Side-chain swaps in a nanobody directed at the Clp protease proteolytic subunit

Target, the proteolytic subunit of a bacterial ATP-dependent Clp protease: MEPFHIGGQIAEGTDNAIFDAVARKIANGYRELTLTINSTGGCVGTSIAIYSMLRSLPIPVTTYVIGTCQSAAVLIFLAGSKRLITPSSTLMTHGPARQTSQSITLEVAEQIVEALKCDHHAMATIISERLGIDHDGALQYILSEHWFSAEEATKAKFATEISELCHESPILR

Starting binder, a nanobody (VHH), numbered sequentially like the target: QVQLVESGGGLVQAGGSLRLSCAASGSISKNFLIGWYRQAPGKQRELVAAIFSGSNTFYADSVKGRFTLSRDNAKNTVYLQMNSLKPEDTAVYYCNVLQKTDYWGQGTQVTVSS

A model of the two together, with the target as the first chain:
Amino acid sequence: MEPFHIGGQIAEGTDNAIFDAVARKIANGYRELTLTINSTGGCVGTSIAIYSMLRSLPIPVTTYVIGTCQSAAVLIFLAGSKRLITPSSTLMTHGPARQTSQSITLEVAEQIVEALKCDHHAMATIISERLGIDHDGALQYILSEHWFSAEEATKAKFATEISELCHESPILR
Amino acid sequence: QVQLVESGGGLVQAGGSLRLSCAASGSISKNFLIGWYRQAPGKQRELVAAIFSGSNTFYADSVKGRFTLSRDNAKNTVYLQMNSLKPEDTAVYYCNVLQKTDYWGQGTQVTVSS
């Protein structure tokens, strides 16, 4: 069975793997999906693509943090209409960063600033929509690093419910 | 409620081409998935190709590079261009629209002779 899980870093190609897994599950008759998450984050663009695709599906999607959900992985978590988190899981939000291997001239610096502004706006927009808070409130979660216990993440509305994995869970079949 | 009308099936020699059409009528929601399934005798129905919302496409491995899915949004019509057909592509091809529930066409037979 193809895993429907995001573990580790979100890299280029993770979105294609998730798209393929979704198509296979729908083809096999699934009419609701659960995506488990244990990730420290990674590529912001890839995470937004996964978010957008999951939000566009005509069937219910549950996202389920079963370990940690950090940085860009939070965007994928927020795609779920139901957002479950195990009691021992953690969630962390911070602002996107960009790495460069080239010398930073004025032109390069200006390009990085513009890209980061776009990333911040996209992240804040997703957080604002999914938590039901205004854009400025959403920005507060990404202007600095915030760590959440499962209870704190639920109180802040990142998660909709705290839930333990159980033997009868669809993800353990 | 959605109604689906398939057309374009038939008999073709191996290496040939066919173009299937699926015209959808009725209420199509903003979020939908539309695609083609096929079922050969004695086998389970399998997804061949699908368009997700936002124009992302999926193709089964067995048809990648040979089949192309396209959509005419103005007519709510999806086309499956099937090139380099093989005898193993012989099946009844069904159009499907998924929006909260599945809607199926009646199927169109594709037969590929050697």
């Amino acid at each position: 069975m193809e895993p429907f899980h995001i573990g580790g870093q979100i890299a280029e190609g993770t979105d294609n793997a998730i798209f393929d897994a979704v198509a296979r599950k729908i083809a096999n008759g699934y009419r609701e999906l659960t995506l488990t998450i244990n990730s420290t984050g990674g590529c912001v663009g890839t995470s937004i693509a996964i978010y957008s695709m999951l939000r566009s599906l005509p069937i219910p999607v549950t996202t389920y943090v079963i370990g940690t959900c950090q940085s860009a992985a939070v965007l994928i978590f927020l795609a779920g209409s139901k957002r479950l988190i195990t009691p021992s899981s953690t969630l962390m939000t911070h602002g996107p960063a960009r790495q460069t291997s080239q010398s930073i001239t004025l032109e390069v610096a200006e390009q990085i600033v513009e890209a980061l502004k776009c990333d911040h706006h996209a992240m804040a927009t997703i957080i604002s929509e999914r938590l039901g808070i205004d854009h400025d409130g959403a920005l507060q979660y990404i202007l600095s690093e915030h760590w959440f216990s499962a209870e704190e993440a639920t109180k802040a509305k990142f998660a909709t419910e705290i839930s333990e994995l159980c033997h009868e869970s669809p993800i353990l079949r | 409620q959605v109604q689906l009308v398939e057309s374009g099936g038939g008999l073709v020699q191996a290496g040939g081409s066919l173009r299937l059409s699926c015209a959808a009528s009725g209420s199509i929601s903003k979020n939908f998935l539309i695609g083609w399934y096929r079922q050969a005798p004695g086998k389970q129905r399998e997804l061949v190709a699908a368009i997700f919302s936002g124009s992302n496409t999926f193709y089964a491995d067995s048809v990648k590079g040979r089949f192309t899915l396209s959509r005419d949004n103005a007519k709510n019509t999806v086309y499956l261009q099937m090139n380099s057909l093989k005898p193993e592509d012989t099946a009844v091809y069904y159009c499907n629209v998924l929006q909260k529930t599945d809607y199926w066409g009646q199927g169109t037979q594709v037969t590929v002779s050697s």

All structures and binding effects described here come from computation rather than measurement.

Round 1. The swap is F58W, in CDR2 of the binder, where the phenylalanine rests on A23 in a target helix. Engagement of the target by the F58W variant is predicted to intensify, and it becomes the parent, the design on which further swaps are made. The tryptophan keeps the A23 contact, reaches target F19 and forms a hydrogen bond with target D20. The indole probably suits this helix because it offers both a broader nonpolar face and an NH donor, which phenylalanine lacks.

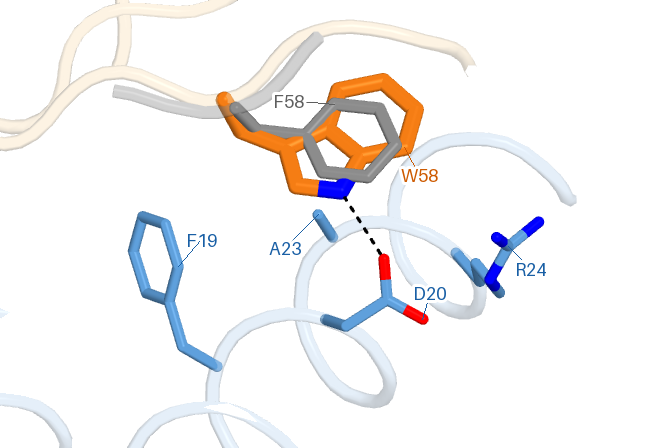
F58W near target F19, D20, A23 and R24, with the old side chain in gray, the new one in orange and target residues in blue. Only one of the repeated predictions is pictured each time, with dashes for its possible hydrogen bonds; only those that persist from model to model count as bonds in the text.

Round 2. L98F alters a CDR3 leucine that lies against the target loop residues R31, P58 and I59. Carrying L98F, the binder forms a predicted interaction far weaker than that of the parent, which is retained. No reliable binding arrangement emerges, so there are no new contacts to inspect. A rigid aromatic ring may simply not fit a space that accommodates the smaller, branched leucine.

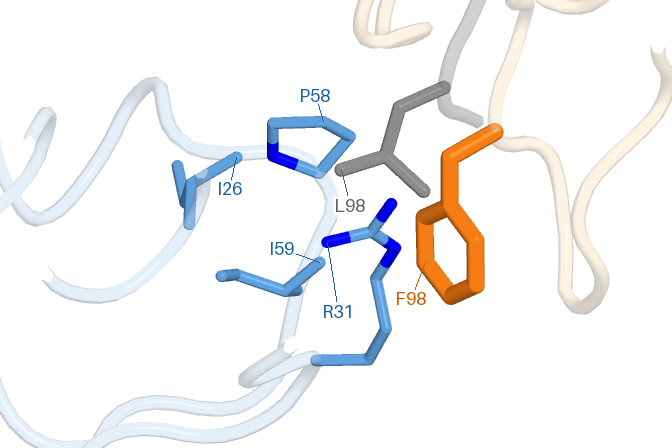
L98F with target I26, R31, P58 and I59.

Round 3. D102Y replaces the CDR3 aspartate that forms a salt bridge with target R31. The variant's computed affinity is much lower than the parent's, and the swap is dropped. The binder cannot be placed on the target with confidence. Tyrosine removes the negative charge opposite the arginine and adds bulk, and either change could account for the loss.

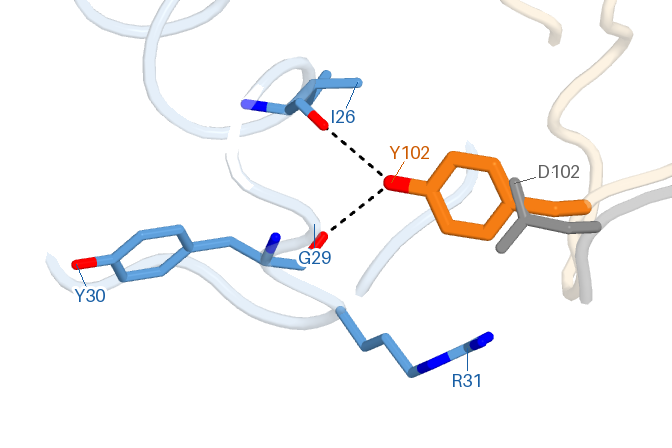
D102Y with target I26, G29, Y30 and R31.

Round 4. N31T+K100W changes two binder loops. In the parent, N31 of CDR1 contacts target S56 and P58, while K100 of CDR3 only grazes that proline. Adding this pair should make binding far weaker, according to the prediction, and neither swap is kept. The position of the binder becomes uncertain. Threonine branches close to the backbone and tryptophan is much bulkier than lysine, so either might crowd the target loop, but their effects cannot be separated.

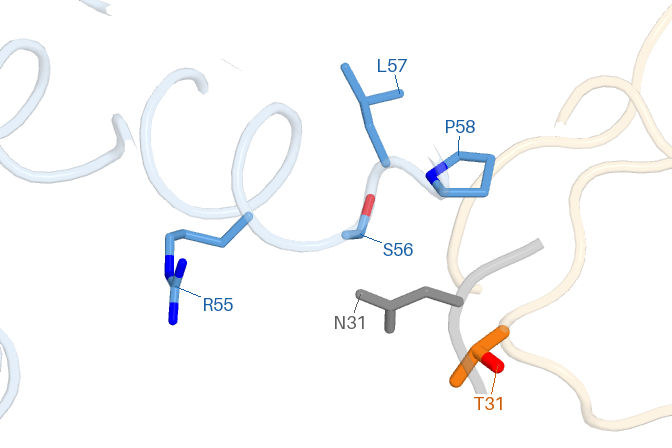
N31T with target R55, S56, L57 and P58, the variant being superimposed on the parent's pose.

Round 5. W58N exchanges the binder tryptophan that covers target F19 and A23 and hydrogen-bonds to D20. Predicted engagement wanes sharply, so the tryptophan stays. Asparagine makes only glancing contact with target A23 and R24, and the rest of the interface shifts. Binder N31 and S53 let go of target S56, and binder N56 leaves F19, while binder Y37, F52 and D102 gain packing against target A27, A23 and R31, respectively. Asparagine can also donate a hydrogen bond, so the order of tryptophan, phenylalanine and then asparagine suggests that this position needs reach and aromatic surface.

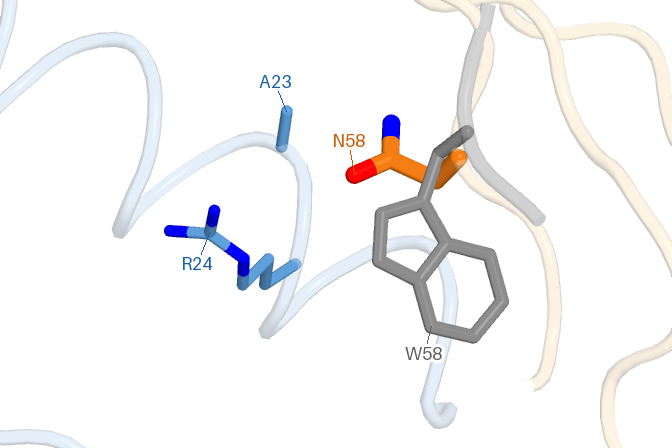
W58N with target A23 and R24, the parent being superimposed on the variant's pose.

Round 6. F52S+N56Y falls within CDR2, where F52 sits against target F19 and L57, and N56 also leans on F19. With both swaps, the binder's modelled interaction is much weaker than the parent's, and the pair is discarded. No dependable model of the complex results. Trading a phenyl ring for a small hydroxyl side chain plausibly leaves a nonpolar patch uncovered, although this round alone cannot exclude a cost from the tyrosine.

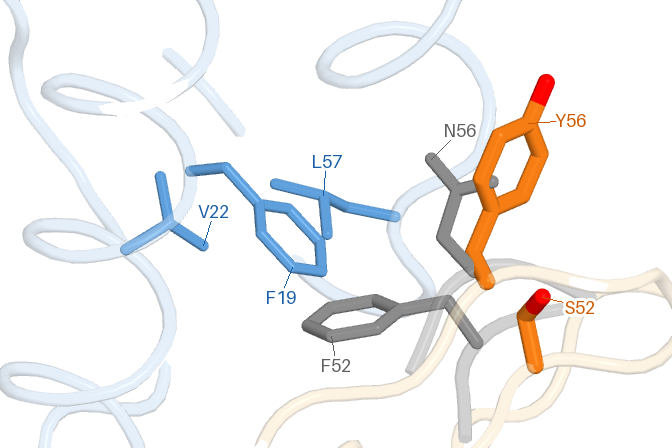
F52S+N56Y with target F19, V22 and L57, the variant being overlaid on the parent's pose.

Round 7. N56R+T101R introduces arginines into CDR2 and CDR3. Binder N56 touches target F19, whereas T101 has no consistent contact with the target. The variant's predicted affinity is far higher than the parent's, and both swaps are carried forward. R56 still lies on F19 and now hydrogen-bonds to target N16, and binder F52 adds a contact with A23. R101, like the threonine before it, finds no stable partner. The contacts point to R56, whose long chain can run along an aromatic ring and end in a hydrogen-bond donor, but the gain can be assigned only to the pair.

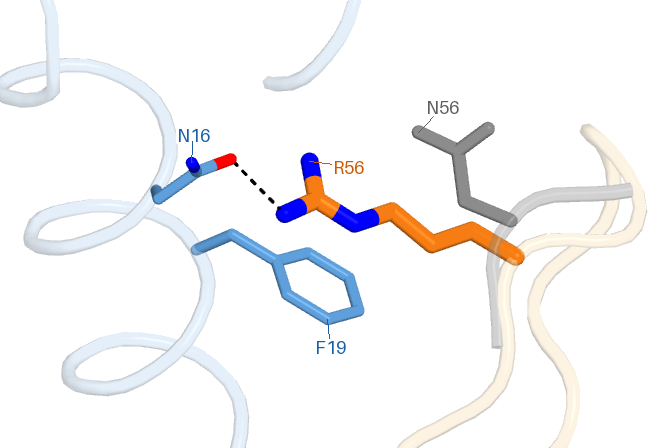
N56R with target N16 and F19.

Round 8. S53D+L98V combines a swap in CDR2 with one in CDR3. Binder S53 hydrogen-bonds to the backbone of target S56, and L98 is seated against target R31, P58 and I59. Adding the pair is expected to weaken binding greatly, and the parent stands. D53 merely brushes S56, and V98 retains only R31. Elsewhere, binder N31 loses target S56 and binder D61 loses its salt bridge with target R24. New contacts from binder L33 to target L57 and P58, and from binder Y37 to A27, apparently fail to compensate. Aspartate cannot stand in for a hydroxyl donor, and valine is probably too short to span the leucine's site, so both may contribute.

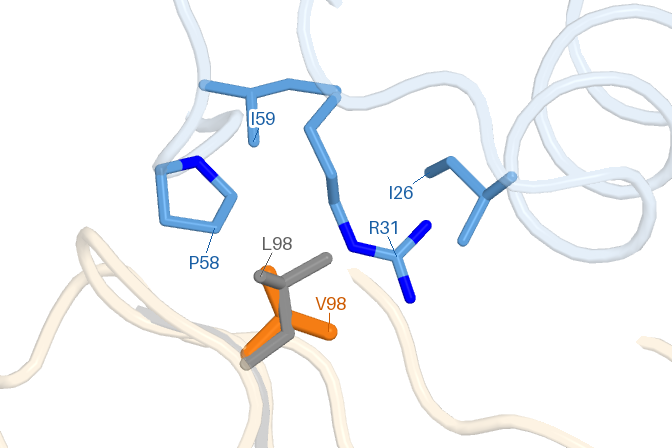
L98V with target I26, R31, P58 and I59.

Round 9. F32Y+S53D pairs the same aspartate with a CDR1 swap. Binder F32 only skims target S56 and P58, while S53 holds the backbone hydrogen bond to S56. Engagement of the target is predicted to wane, and neither swap is adopted. Y32 has just a faint contact with P58, and D53 again fails to make the hydrogen bond. That missing bond is the likeliest cause, though S53D is not tested alone. The decline is milder than in round 8, which suggests that L98V added a cost of its own there.

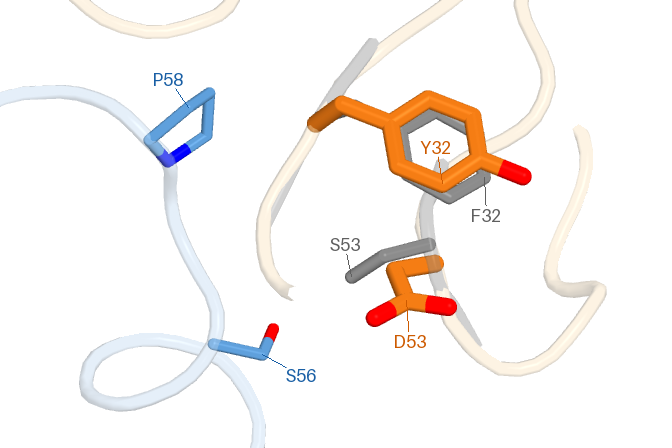
F32Y+S53D with target S56 and P58.

Round 10. D102E lengthens the CDR3 side chain that pairs with target R31 by a methylene group. Carrying D102E, the binder forms a computed interaction that roughly matches the parent's, and the aspartate is retained. Glutamate makes the same salt bridge. Set beside the tyrosine of round 3, this implies that negative charge matters here more than exact length, perhaps because the flexible arginine can adjust to either acid.

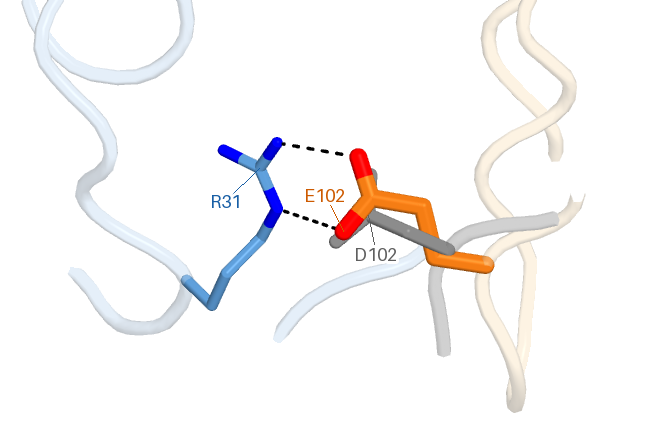
D102E with target R31.

Round 11. R56Y replaces the CDR2 arginine that hydrogen-bonds to target N16 and lies along F19. The variant's modelled affinity is lower than the parent's, so R56 remains. Tyrosine keeps the F19 contact but not the bond to N16. Binder F52 and W58 both come off F19, gaining packing on target M53 and D20, respectively, and binder L33 loses target I26. The ring may be displacing its neighbours from F19, where a slender arginine can share the surface. Because R101 is present in both designs, this comparison supports a contribution from R56 itself.

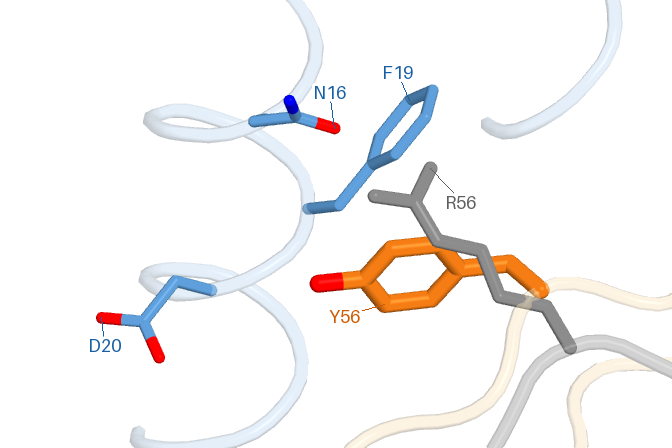
R56Y with target N16, F19 and D20.

Round 12. N31D converts the CDR1 amide that rests on target S56 into an acid of nearly identical shape. Adding N31D should make little difference to predicted binding, and the parent is unchanged. The aspartate contacts S56 as the asparagine does. This position seems to tolerate a negative charge when the shape is preserved, without drawing any benefit from it.

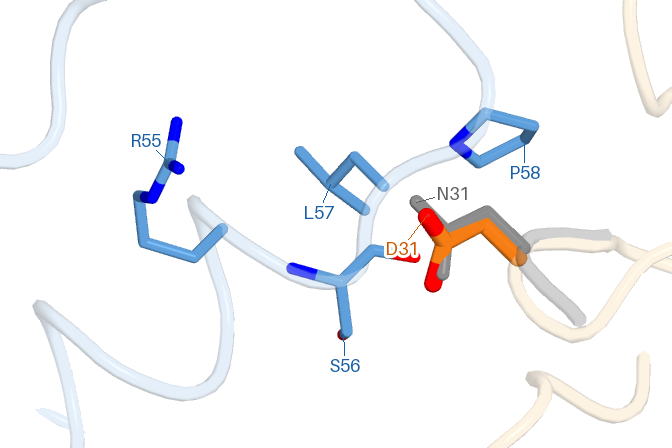
N31D with target R55, S56, L57 and P58.

Round 13. F52T alters the CDR2 phenylalanine, which in the current parent contacts target F19, A23 and L57. Computed engagement falls steeply, and the swap is rejected. As in round 6, the binder has no trustworthy placement on the target, and here a single swap is responsible. Threonine and serine are both small and polar, and presumably neither can cover the hydrophobic surface between the target's helix and L57.

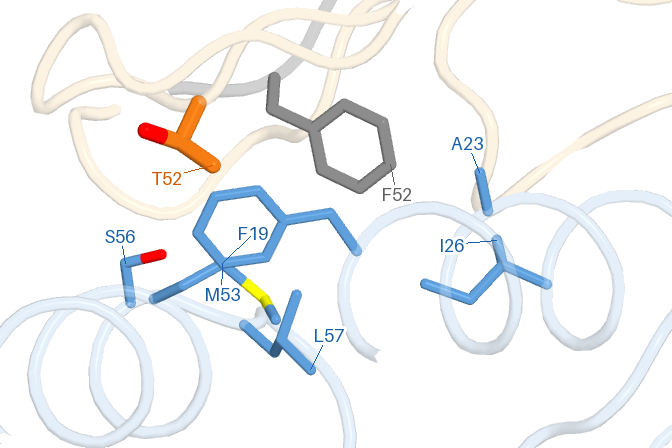
F52T with target F19, A23, I26, M53, S56 and L57.

Round 14. T57I changes a CDR2 threonine that makes only marginal contact with target F19. With T57I, the binder's predicted interaction is about as strong as the parent's, and the threonine is left in place. Isoleucine is equally remote from F19. Although it lies between binder R56 and W58, this side chain probably points away from the target, so extra hydrophobicity has little to act on.

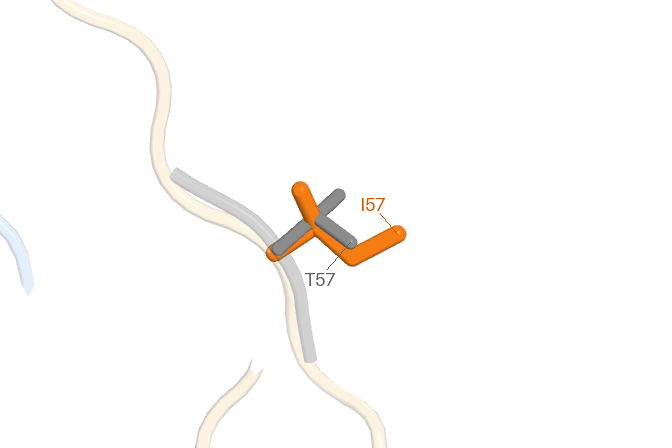
T57I, with no target residue near enough to be drawn.

Round 15. L33I moves the branch point of a CDR1 side chain that in the parent packs against target I26. The variant's predicted affinity is higher than the parent's, and it becomes the new parent. Isoleucine keeps I26 and also touches target P58, as binder N31 now does too. Size and hydrophobicity are essentially unchanged, so the gain probably reflects a closer fit between the target's helix and the loop carrying P58.

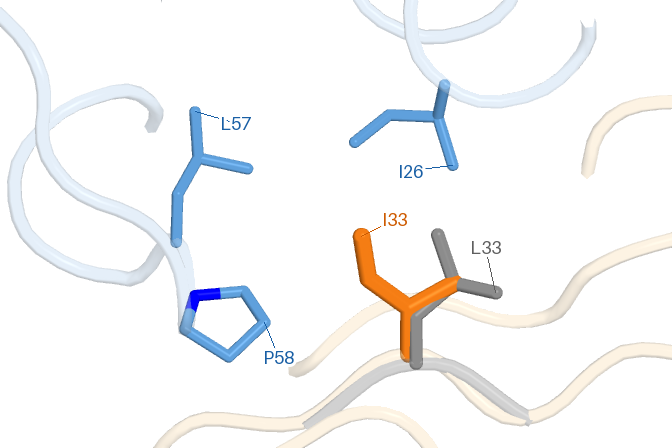
L33I with target I26, L57 and P58.

Round 16. R56G+L98D acts on both CDR2 and CDR3. Binder R56 engages target N16 and F19, and L98 sits against target R31, P58 and I59. Adding these swaps is expected to make binding far weaker, and they are not kept. The complex cannot be modelled with confidence. Glycine gives up all of the arginine's side-chain contacts, while aspartate, despite the nearby R31, puts a charge against nonpolar proline and isoleucine. Either could be damaging, and their shares are unresolved.

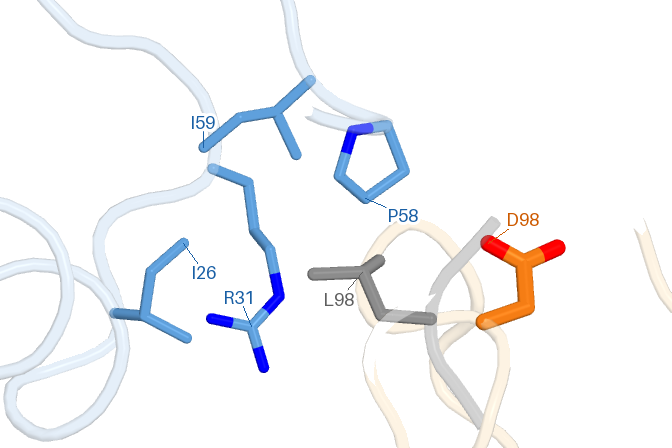
L98D with target I26, R31, P58 and I59, the variant being superimposed on the parent's pose.

The best design overall is the round 15 variant, which carries L33I+N56R+F58W+T101R. It is predicted to bind far more strongly than the starting nanobody, and its interface is modelled with confidence.

Final binder: QVQLVESGGGLVQAGGSLRLSCAASGSISKNFIIGWYRQAPGKQRELVAAIFSGSRTWYADSVKGRFTLSRDNAKNTVYLQMNSLKPEDTAVYYCNVLQKRDYWGQGTQVTVSS

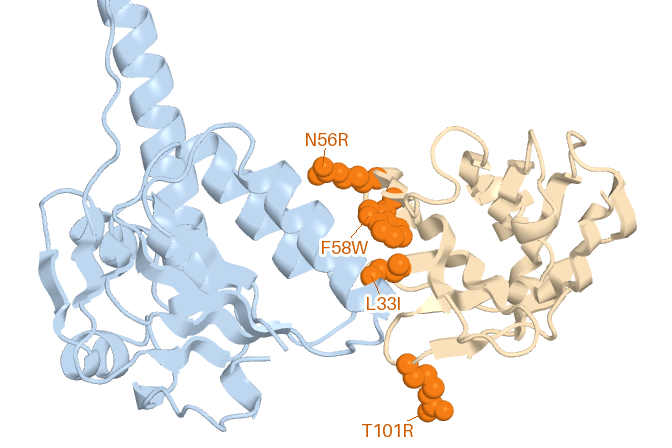
The whole final complex, with the target in pale blue, the binder in pale orange and side chains that differ from the start as orange spheres.

Against this target, the predictions favor a binder that covers the helix face from N16 to A27 and the adjoining patch from S56 to I59. In CDR2, they favor aromatic bulk at binder positions 52 and 58, with phenylalanine against target F19, A23 and L57, and tryptophan lying along the helix and donating a hydrogen bond to D20. Position 56 does best with arginine, which rests on F19 and reaches N16. Serine appears preferable at binder position 53, where it bonds to the target backbone.

Around target P58, the predictions favor aliphatic side chains of the right shape, namely isoleucine at binder position 33 and leucine at 98. The target's arginines are met by acids, with aspartate or glutamate at binder position 102 for R31, and framework D61 for R24. D61, like framework L47 on target A27, is present from the start and untested. Binder positions 31 and 57 accept the modest swaps N31D and T57I without gain, and R101 has no demonstrated role.

The predictions disfavor small polar residues at binder positions 52 and 58, and aromatic rings at 56, 98 and 102. Aspartate at 53 and valine or aspartate at 98 also look best avoided, although these were seen only in combination with other swaps.